Designing an antibody Fv against plasmid maintenance system killer

How does an antibody grip a surface where greasy and charged side chains lie side by side? This largely helical site on the bacterial protein plasmid maintenance system killer sets phenylalanine, methionine and leucine among aspartate, lysine and arginine. Burying the first group is generally favorable, while burying the second is costly unless polar partners replace the lost water.

Target sequence: MIKNIVGKITKDIAGKGTSKKFPKKLNDRAIFILMALSDVNDFKDLKKICEPPSLKIHKLKGSMKDYWSITIQKPWCIIFKYHRGDFIDVEIGDYHD

Starting Fv: VH: QVQLLESGAELARPGASVKLSCKASGYTFTDHIMQWVRQRPGQGLEWIGAILPSDGATRYSQKFKGKATLTADTSSSTASMQLSSLASEDSAVYYCARVYGEDSYWGQGTSVTVSS VL: DIQMTQSPSSLSASLGGKVTITCKANQDLDGDLAWYQHKPGKGPRLLIYYADELQSGISSRFSGSGSGRDYSFSISNLEPEDAATYYCLQAELGRLTFGGGTKLEIK

In silico complex, binder last:
């Protein structure tokens, strides 16, 4: 379950399906990933999301070690924390790593 | 211009399966979610599910899990829905659609009739 | 899951008149609600999106309003071609939720 979303891009995509600061051709892929996250109920469901072919998910390192990342299309990603079936601080961003 | 062209009417017996198709043109097929919606006689519109053709990922309404299977063929820009274990309540008009915000593109509808 | 209650389920009105249809959600939609017209043998047609935005090519006789959980749709100056079934639609995260529909008959 998505507990909260962070940032204007994420709020615009989740609500309106588009954002001025986000490539329009990526709207539907971003929406589909958010829909996939909202369907997760527990840790086993999170493991299913990590399996191909639907989503590519990985855990971040260093100062962001509590975060997971799903690539939309480089450099665009969705990041979040995960706790007991809930996705916290879900954010779309342009991350150069 | 965006067009969604659905396959022709289907007549099926109870317990059979049918596969409906929706050919897209006028846009980049792989960039957009394809929705499936039905309307039973005298009933409202019901969402069945969605597919993202670029990777084949699907989501289904809870009511249609196990009933509908969505696929996409990117080489032909064609989305398909297989309906299994057909029953009389599956008699309906089925639409494919590309719908979000101001985007609204619908197929003409495919009639499925399930009769003994 | 989002659920929407659309009212009334049917109504009858005279040419040149005005009708109003309502849609109530079980949670806040932040204005992300559309209104569709559906006639037999055709795909649904988008009239209003984002609660109050008129779709390109649609007559200004159609209007929408509302926020939060409560939304309204109106047709003024009714014409014979307005006889149809009307639906509210919400697309949260790509999931489509339809209201129950309102069948409009023109006397």
């Amino acid at each position: 379950m998505i507990k909260n979303i962070v940032g204007k891009i994420t709020k615009d995509i989740a609500g309106k399906g588009t954002s001025k600061k986000f490539p329009k051709k990526l709207n539907d892929r971003a929406i589909f990933i958010l829909m996939a996250l909202s369907d997760v109920n527990d840790f086993k469901d999170l493991k299913k999301i990590c399996e191909p072919p639907s989503l590519k998910i990985h855990k971040l390192k260093g100062s962001m070690k509590d975060y997971w990342s799903i690539t939309i299309q480089k450099p665009w990603c969705i990041i979040f924390k995960y706790h007991r079936g809930d996705f916290i601080d879900v954010e779309i961003g342009d991350y150069h790593d | 211009q965006v067009q969604l062209l659905e396959s022709g009417a289907e007549l099926a017996r109870p317990g059979a399966s049918v596969k409906l198709s929706c050919k897209a043109s006028g846009y980049t097929f792989t960039d957009h979610i394809m929705q499936w919606v039905r309307q039973r006689p005298g009933q409202g519109l019901e969402w069945i599910g969605a597919i993202l053709p670029s990777d084949g990922a699907t989501r289904y309404s809870q009511k249609f899990k196990g009933k509908a299977t969505l696929t996409a063929d990117t080489s032909s820009s064609t989305a398909s829905m297989q309906l299994s274990s057909l029953a009389s309540e599956d008699s309906a008009v089925y639409y494919c659609a590309r719908v979000y915000g101001e985007d609204s593109y619908w197929g003409q509808g495919t009639s499925v009739t399930v009769s003994s | 899951d989002i659920q929407m209650t659309q009212s009334p389920s049917s109504l009858s009105a005279s040419l040149g008149g005005k009708v109003t249809i309502t849609c109530k959600a079980n949670q806040d939609l932040d204005g992300d609600l559309a209104w569709y017209q559906h006639k037999p043998g055709k795909g649904p047609r988008l009239l209003i999106y984002y609660a109050d935005e008129l779709q390109s090519g649609i007559s200004s006789r159609f209007s929408g309003s509302g926020s939060g959980r409560d939304y309204s749709f109106s047709i003024s100056n009714l014409e014979p071609e307005d006889a149809a079934t009307y639906y509210c639609l919400q697309a949260e995260l790509g999931r489509l939720t339809f209201g129950g529909g309102t069948k409009l008959e023109i006397k």

All structures and binding outcomes here are computed predictions, and none comes from an assay. Numbering runs sequentially along each chain. Each step modifies the working design, meaning the best so far, and is compared with it.

1. Problem: Does heavy-chain p.Ile33Val, in CDR-H1, improve or worsen binding? Solution: It is predicted to worsen it. Isoleucine rests against target Asp28, Ile31 and Phe32, with a backbone hydrogen bond to Asp28. The valine variant cannot be placed reliably, so looser packing from the missing carbon is only an inference. Isoleucine stays.

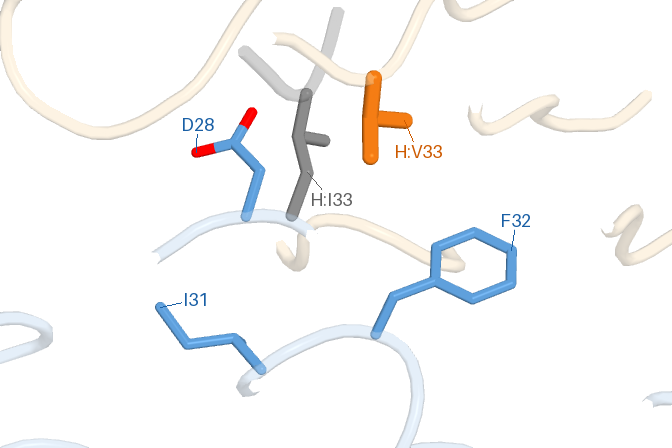
Heavy-chain p.Ile33Val, with the old side chain gray, the new one orange, and target Asp28, Ile31 and Phe32 blue. Only one of the repeated predictions is pictured each time, with dashes for its possible hydrogen bonds; the description keeps to bonds found in a majority of the models.

2. Problem: What happens with heavy-chain p.Arg59Gly, in CDR-H2? Solution: Predicted binding is roughly unchanged. Arginine lies against target Phe32, Met35 and Ala36 and forms a salt bridge with Asp39, whereas glycine only grazes that patch. A new hydrogen bond from heavy-chain Tyr100 to the target Ala14 backbone may offset the loss. Arginine is retained.

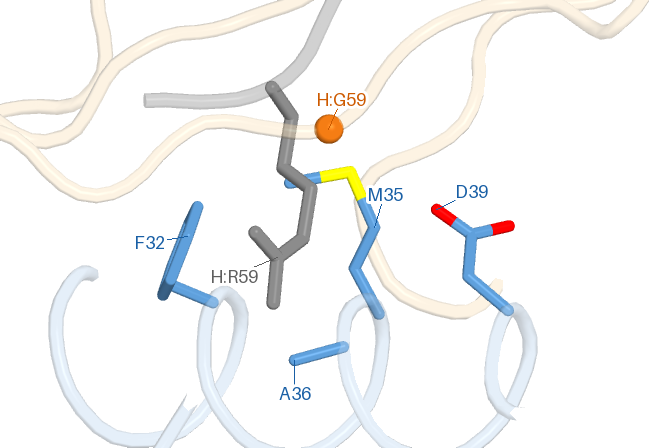
Heavy-chain p.Arg59Gly beside target Phe32, Met35, Ala36 and Asp39.

3. Problem: Is heavy-chain p.Asp31Asn, in CDR-H1, affinity-enhancing, affinity-reducing or affinity-neutral? Solution: Affinity-neutral, as modelled. Both side chains merely brush target Lys25 and Asp28, so the charge probably matters little. Heavy-chain Leu52 gains contact with target Asp28, and heavy-chain Tyr100 bonds to the target Ala14 backbone, without evident benefit. Aspartate stays.

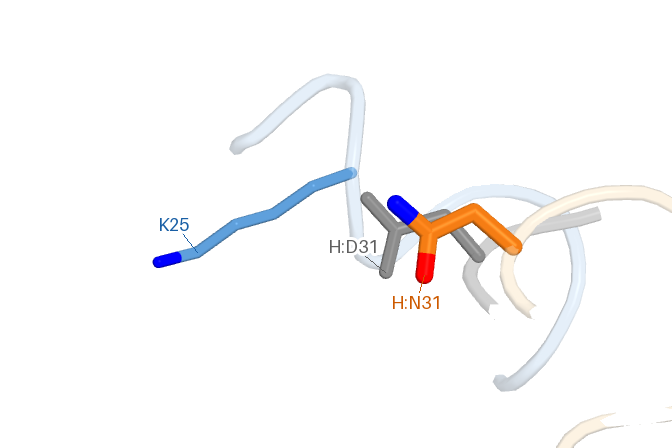
Heavy-chain p.Asp31Asn beside target Lys25.

4. Problem: Is light-chain p.Arg95Asn, in CDR-L3, a good or bad idea for binding? Solution: A bad one; predicted binding drops sharply. Arginine lies against target Met35, hydrogen-bonds to its backbone and to Ser38, and pairs with the charge of Asp39. The variant has no dependable placement, but short, neutral asparagine presumably cannot span these partners. Arginine stays.

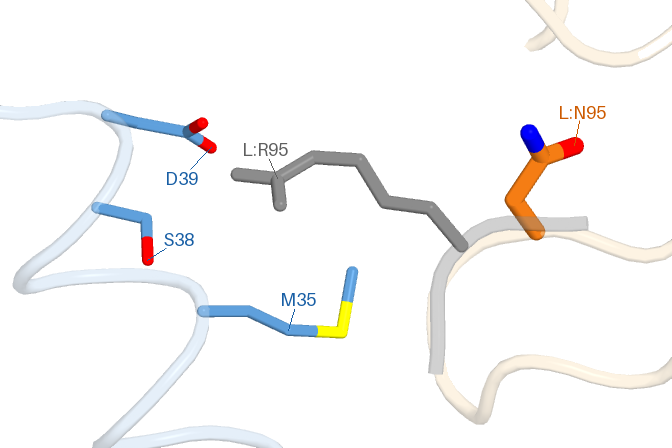
Light-chain p.Arg95Asn beside target Met35, Ser38 and Asp39.

5. Problem: Do heavy-chain p.Leu52Arg (CDR-H2) and light-chain p.Tyr50Trp (CDR-L2) together reduce affinity? Solution: Yes, computed affinity falls greatly. The leucine meets target Arg29 and Phe32, while the tyrosine leans on target Lys16 and hydrogen-bonds to its backbone. The new contacts are uncertain. Charge repulsion near Arg29 or crowding by tryptophan could be responsible, but neither substitution is tested alone. Both are dropped.

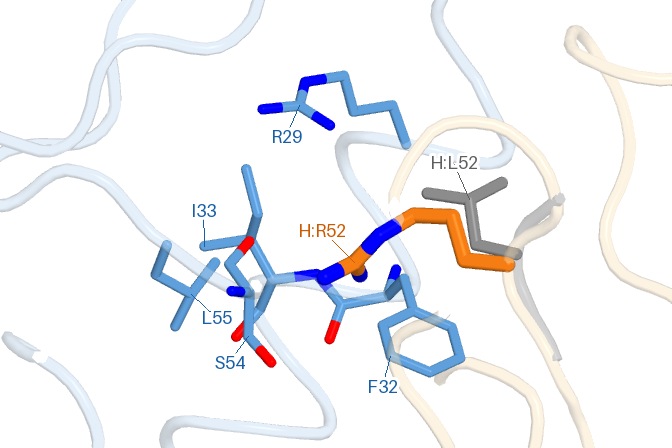
Heavy-chain p.Leu52Arg, overlaid on the earlier design's pose, with target Arg29, Phe32, Ile33, Ser54 and Leu55.

6. Problem: What does light-chain p.Arg95Trp mean for target engagement? Solution: Much weaker engagement is expected. No trustworthy arrangement replaces arginine's network with target Met35, Ser38 and Asp39. Tryptophan is large but uncharged, which suggests that bulk cannot stand in for a flexible, positive hydrogen-bond donor. The substitution is discarded.

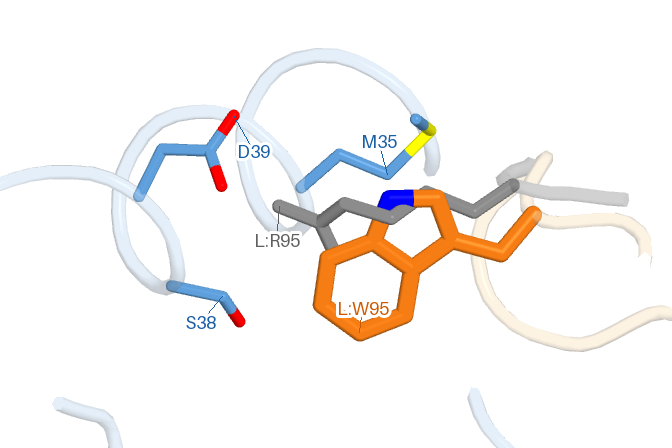
Light-chain p.Arg95Trp beside target Met35, Ser38 and Asp39.

7. Problem: Does combining heavy-chain p.Asp55Phe (CDR-H2) and p.Tyr100Trp (CDR-H3) improve or worsen binding? Solution: It worsens predicted binding severely. The aspartate forms a salt bridge with target Arg29, and the tyrosine covers target Lys16, Gly17 and Ile31. How the variant sits is unresolved, and the lost charge, the larger rings or both may be at fault. Neither is kept.

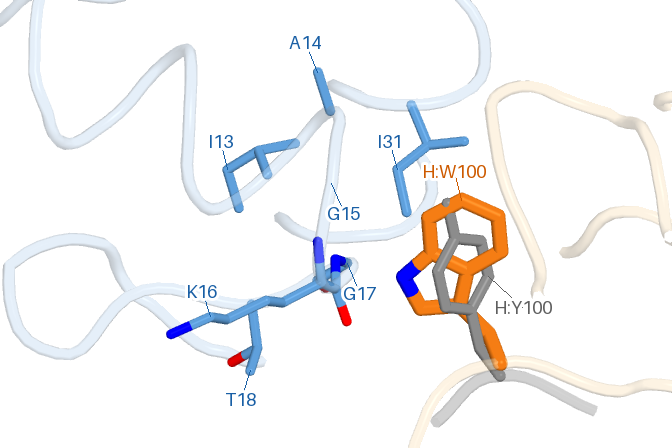
Heavy-chain p.Tyr100Trp beside target Ile13 through Thr18 and Ile31.

8. Problem: What happens if we take heavy-chain p.Ala57Ser with p.Thr58Ala, both in CDR-H2? Solution: Modelled binding improves. Before and after, position 57 presses on target Phe32 and position 58 only skims it, but heavy-chain Ala50 now meets that ring too. The loop may settle more snugly, although neither substitution can be credited separately. Both enter the working design.

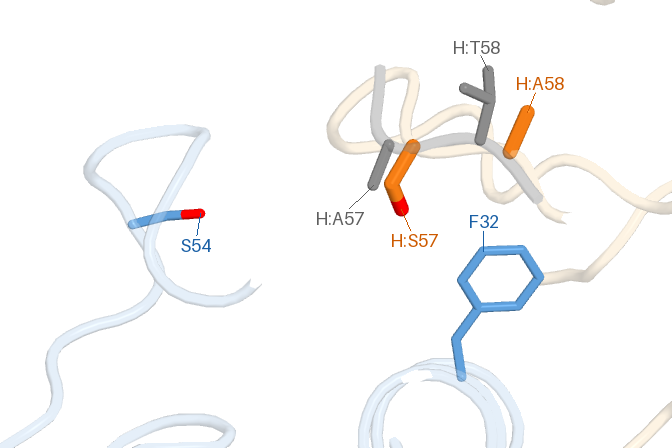
Heavy-chain p.Ala57Ser and p.Thr58Ala beside target Phe32 and Ser54.

9. Problem: How would you classify light-chain p.Glu92Ile, in CDR-L3: enhancing, reducing or neutral? Solution: Affinity-enhancing, by prediction. Glutamate has no lasting target contact, and isoleucine just reaches target Ala14 and Gly15. Light-chain Asp32 gains a salt bridge with target Lys16, while heavy-chain Ala50 loses target Phe32 and light-chain Arg95 loses its bond to target Ser38. These mixed changes do not clearly explain the gain. Isoleucine is carried forward.

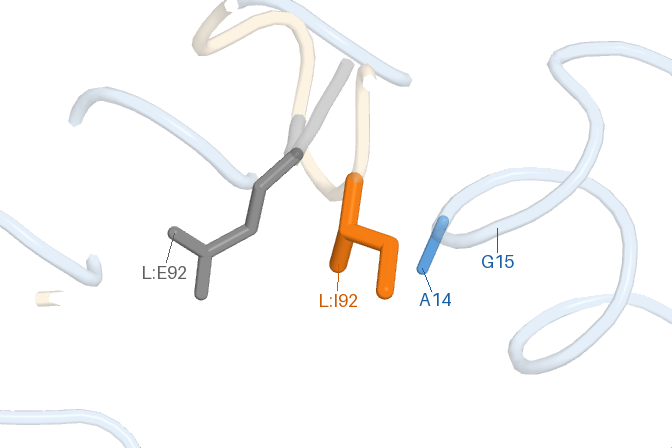
Light-chain p.Glu92Ile beside target Ala14 and Gly15.

10. Problem: Heavy-chain p.Gly56Ile, in CDR-H2: good idea or bad? Solution: Good; predicted affinity rises greatly. Glycine makes no consistent contact, whereas isoleucine nestles against target Phe32 and Leu55, probably burying nonpolar surface that was left uncovered. Nearby, heavy-chain Ser57 leaves Phe32, heavy-chain Asp55 hydrogen-bonds to target Ser54, and heavy-chain Ala50 meets target Met35. Light-chain Arg95 also regains its bond to the Met35 backbone. Isoleucine joins the working design.

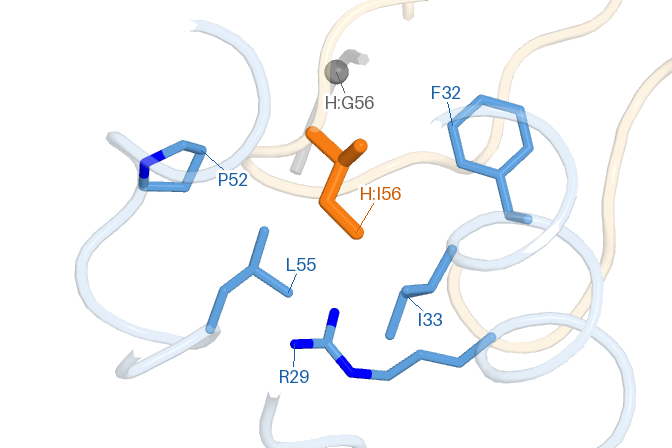
Heavy-chain p.Gly56Ile, with the old binder overlaid on the new pose, beside target Arg29, Phe32, Ile33, Pro52 and Leu55.

11. Problem: Does light-chain p.Asp32Asn, in CDR-L1, reduce affinity? Solution: No, computed affinity seems steady. Aspartate now lies against target Gly15 and Lys16, while asparagine keeps only Gly15. Neither the charge nor the lysine contact appears essential here. With nothing gained, aspartate stays.

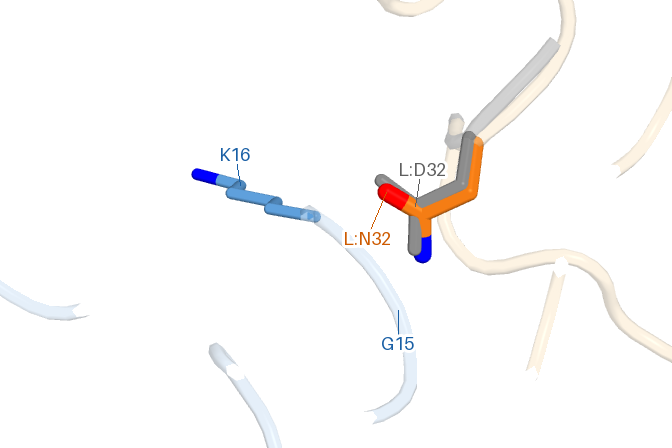
Light-chain p.Asp32Asn beside target Gly15 and Lys16.

12. Problem: What would you forecast for engagement after light-chain p.Tyr50Phe? Solution: Little change is expected. Phenylalanine still leans on target Lys16 but lacks the hydroxyl that bonds to its backbone. The backbone hydrogen bond between light-chain Leu93 and target Ala14 also disappears. The ring's packing may be what counts most. Tyrosine is retained.

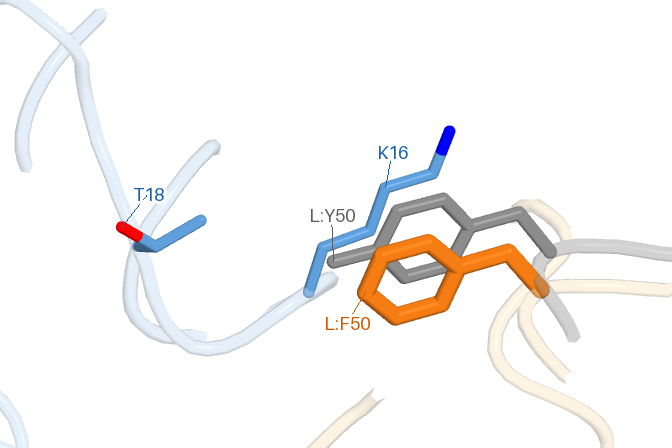
Light-chain p.Tyr50Phe beside target Lys16 and Thr18.

13. Problem: Do heavy-chain p.Leu52Ile and light-chain p.Arg95Thr together improve or worsen binding? Solution: They are predicted to worsen it greatly. The leucine contacts target Asp28, Arg29 and Phe32, and the arginine holds target Met35, Ser38 and Asp39. The variant finds no convincing fit. Steps 4 and 6 make the missing arginine the likelier cause, but isoleucine's different branching could contribute. Both are dropped.

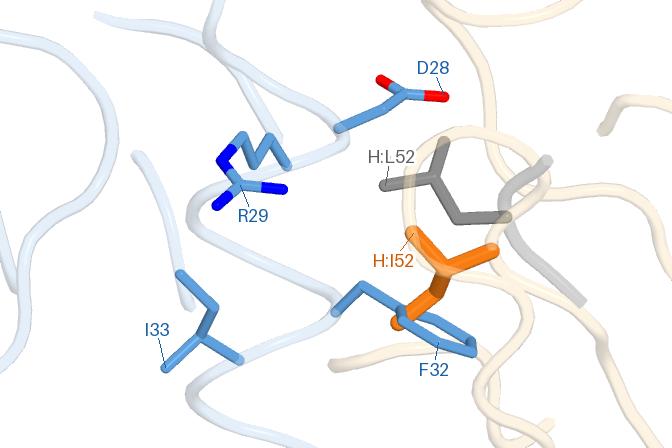
Heavy-chain p.Leu52Ile, overlaid on the earlier design's pose, with target Asp28, Arg29, Phe32 and Ile33.

14. Problem: What happens to binding with light-chain p.Arg95Ser? Solution: It becomes much weaker in the prediction. Serine scarcely reaches target Met35, and arginine's bonds to that backbone, Ser38 and Asp39 are gone. Heavy-chain Ala50 also parts from Met35. A small hydroxyl side chain apparently lacks the reach and charge this patch needs, so arginine stays.

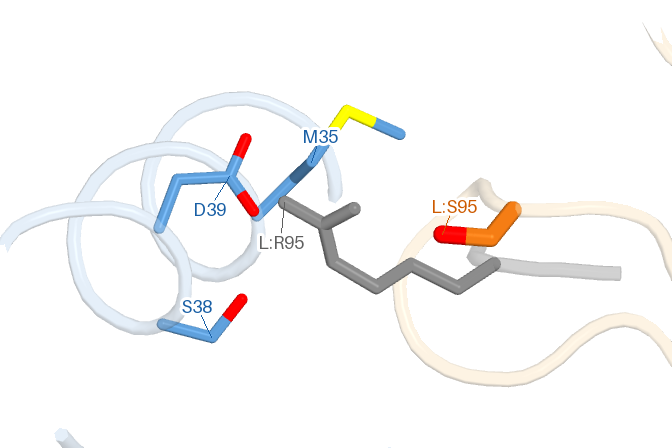
Light-chain p.Arg95Ser beside target Met35, Ser38 and Asp39.

15. Problem: Is light-chain p.Ile92Leu affinity-enhancing, affinity-reducing or affinity-neutral? Solution: Affinity-neutral, as computed. Isoleucine grazes target Ala14, and leucine grazes both Ala14 and Gly15. Such light contact probably cannot distinguish the two isomers. Isoleucine remains.

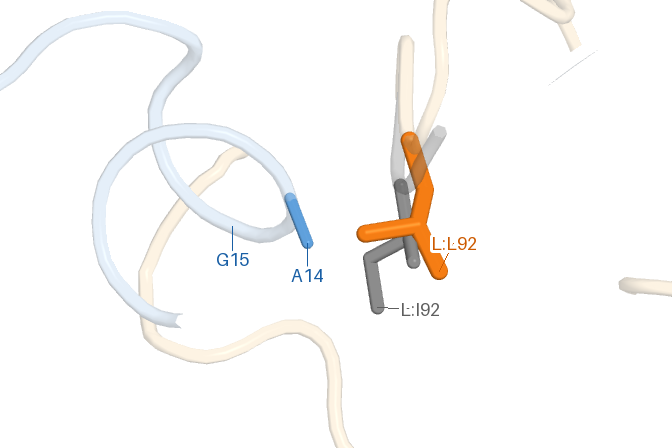
Light-chain p.Ile92Leu beside target Ala14 and Gly15.

The best design overall comes from step 10 and carries heavy-chain p.Gly56Ile, p.Ala57Ser and p.Thr58Ala with light-chain p.Glu92Ile. It is predicted to bind far better than the start, and its interface is modelled with confidence.

Final Fv: VH: QVQLLESGAELARPGASVKLSCKASGYTFTDHIMQWVRQRPGQGLEWIGAILPSDISARYSQKFKGKATLTADTSSSTASMQLSSLASEDSAVYYCARVYGEDSYWGQGTSVTVSS VL: DIQMTQSPSSLSASLGGKVTITCKANQDLDGDLAWYQHKPGKGPRLLIYYADELQSGISSRFSGSGSGRDYSFSISNLEPEDAATYYCLQAILGRLTFGGGTKLEIK

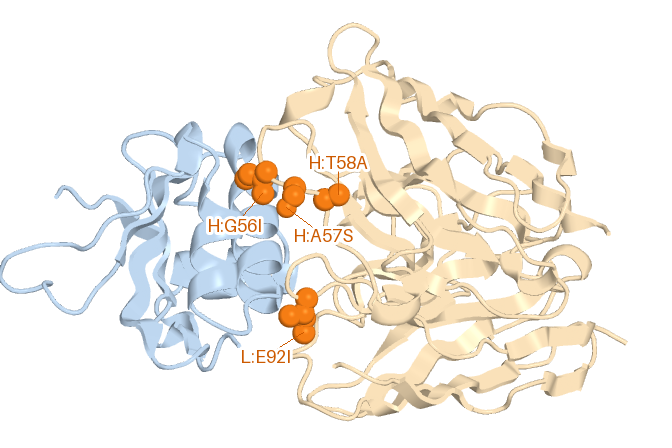
The final complex, with the target pale blue, the binder pale orange and side chains that differ from the start as orange spheres.

What, then, does this target want? The predictions favor arginine at light-chain 95, which in the final design engages target Met35, Ser38 and Asp39. They also favor aliphatic side chains around target Phe32: heavy-chain Ile33, Leu52 (only ever changed alongside another residue) and especially Ile56, which also reaches target Leu55. Heavy-chain Ser57 and Ala58 help as a pair. Along target Ala14 to Lys16, isoleucine or leucine suits light-chain 92, and tyrosine or phenylalanine suits light-chain 50.

Charge matters unevenly, since heavy-chain Asp31, heavy-chain Arg59 and light-chain Asp32 can each lose theirs at little predicted cost. The predictions argue against replacing light-chain Arg95, shortening heavy-chain Ile33, or introducing the bulkier pairs tried here: heavy-chain Arg52 with light-chain Trp50, and heavy-chain Phe55 with Trp100.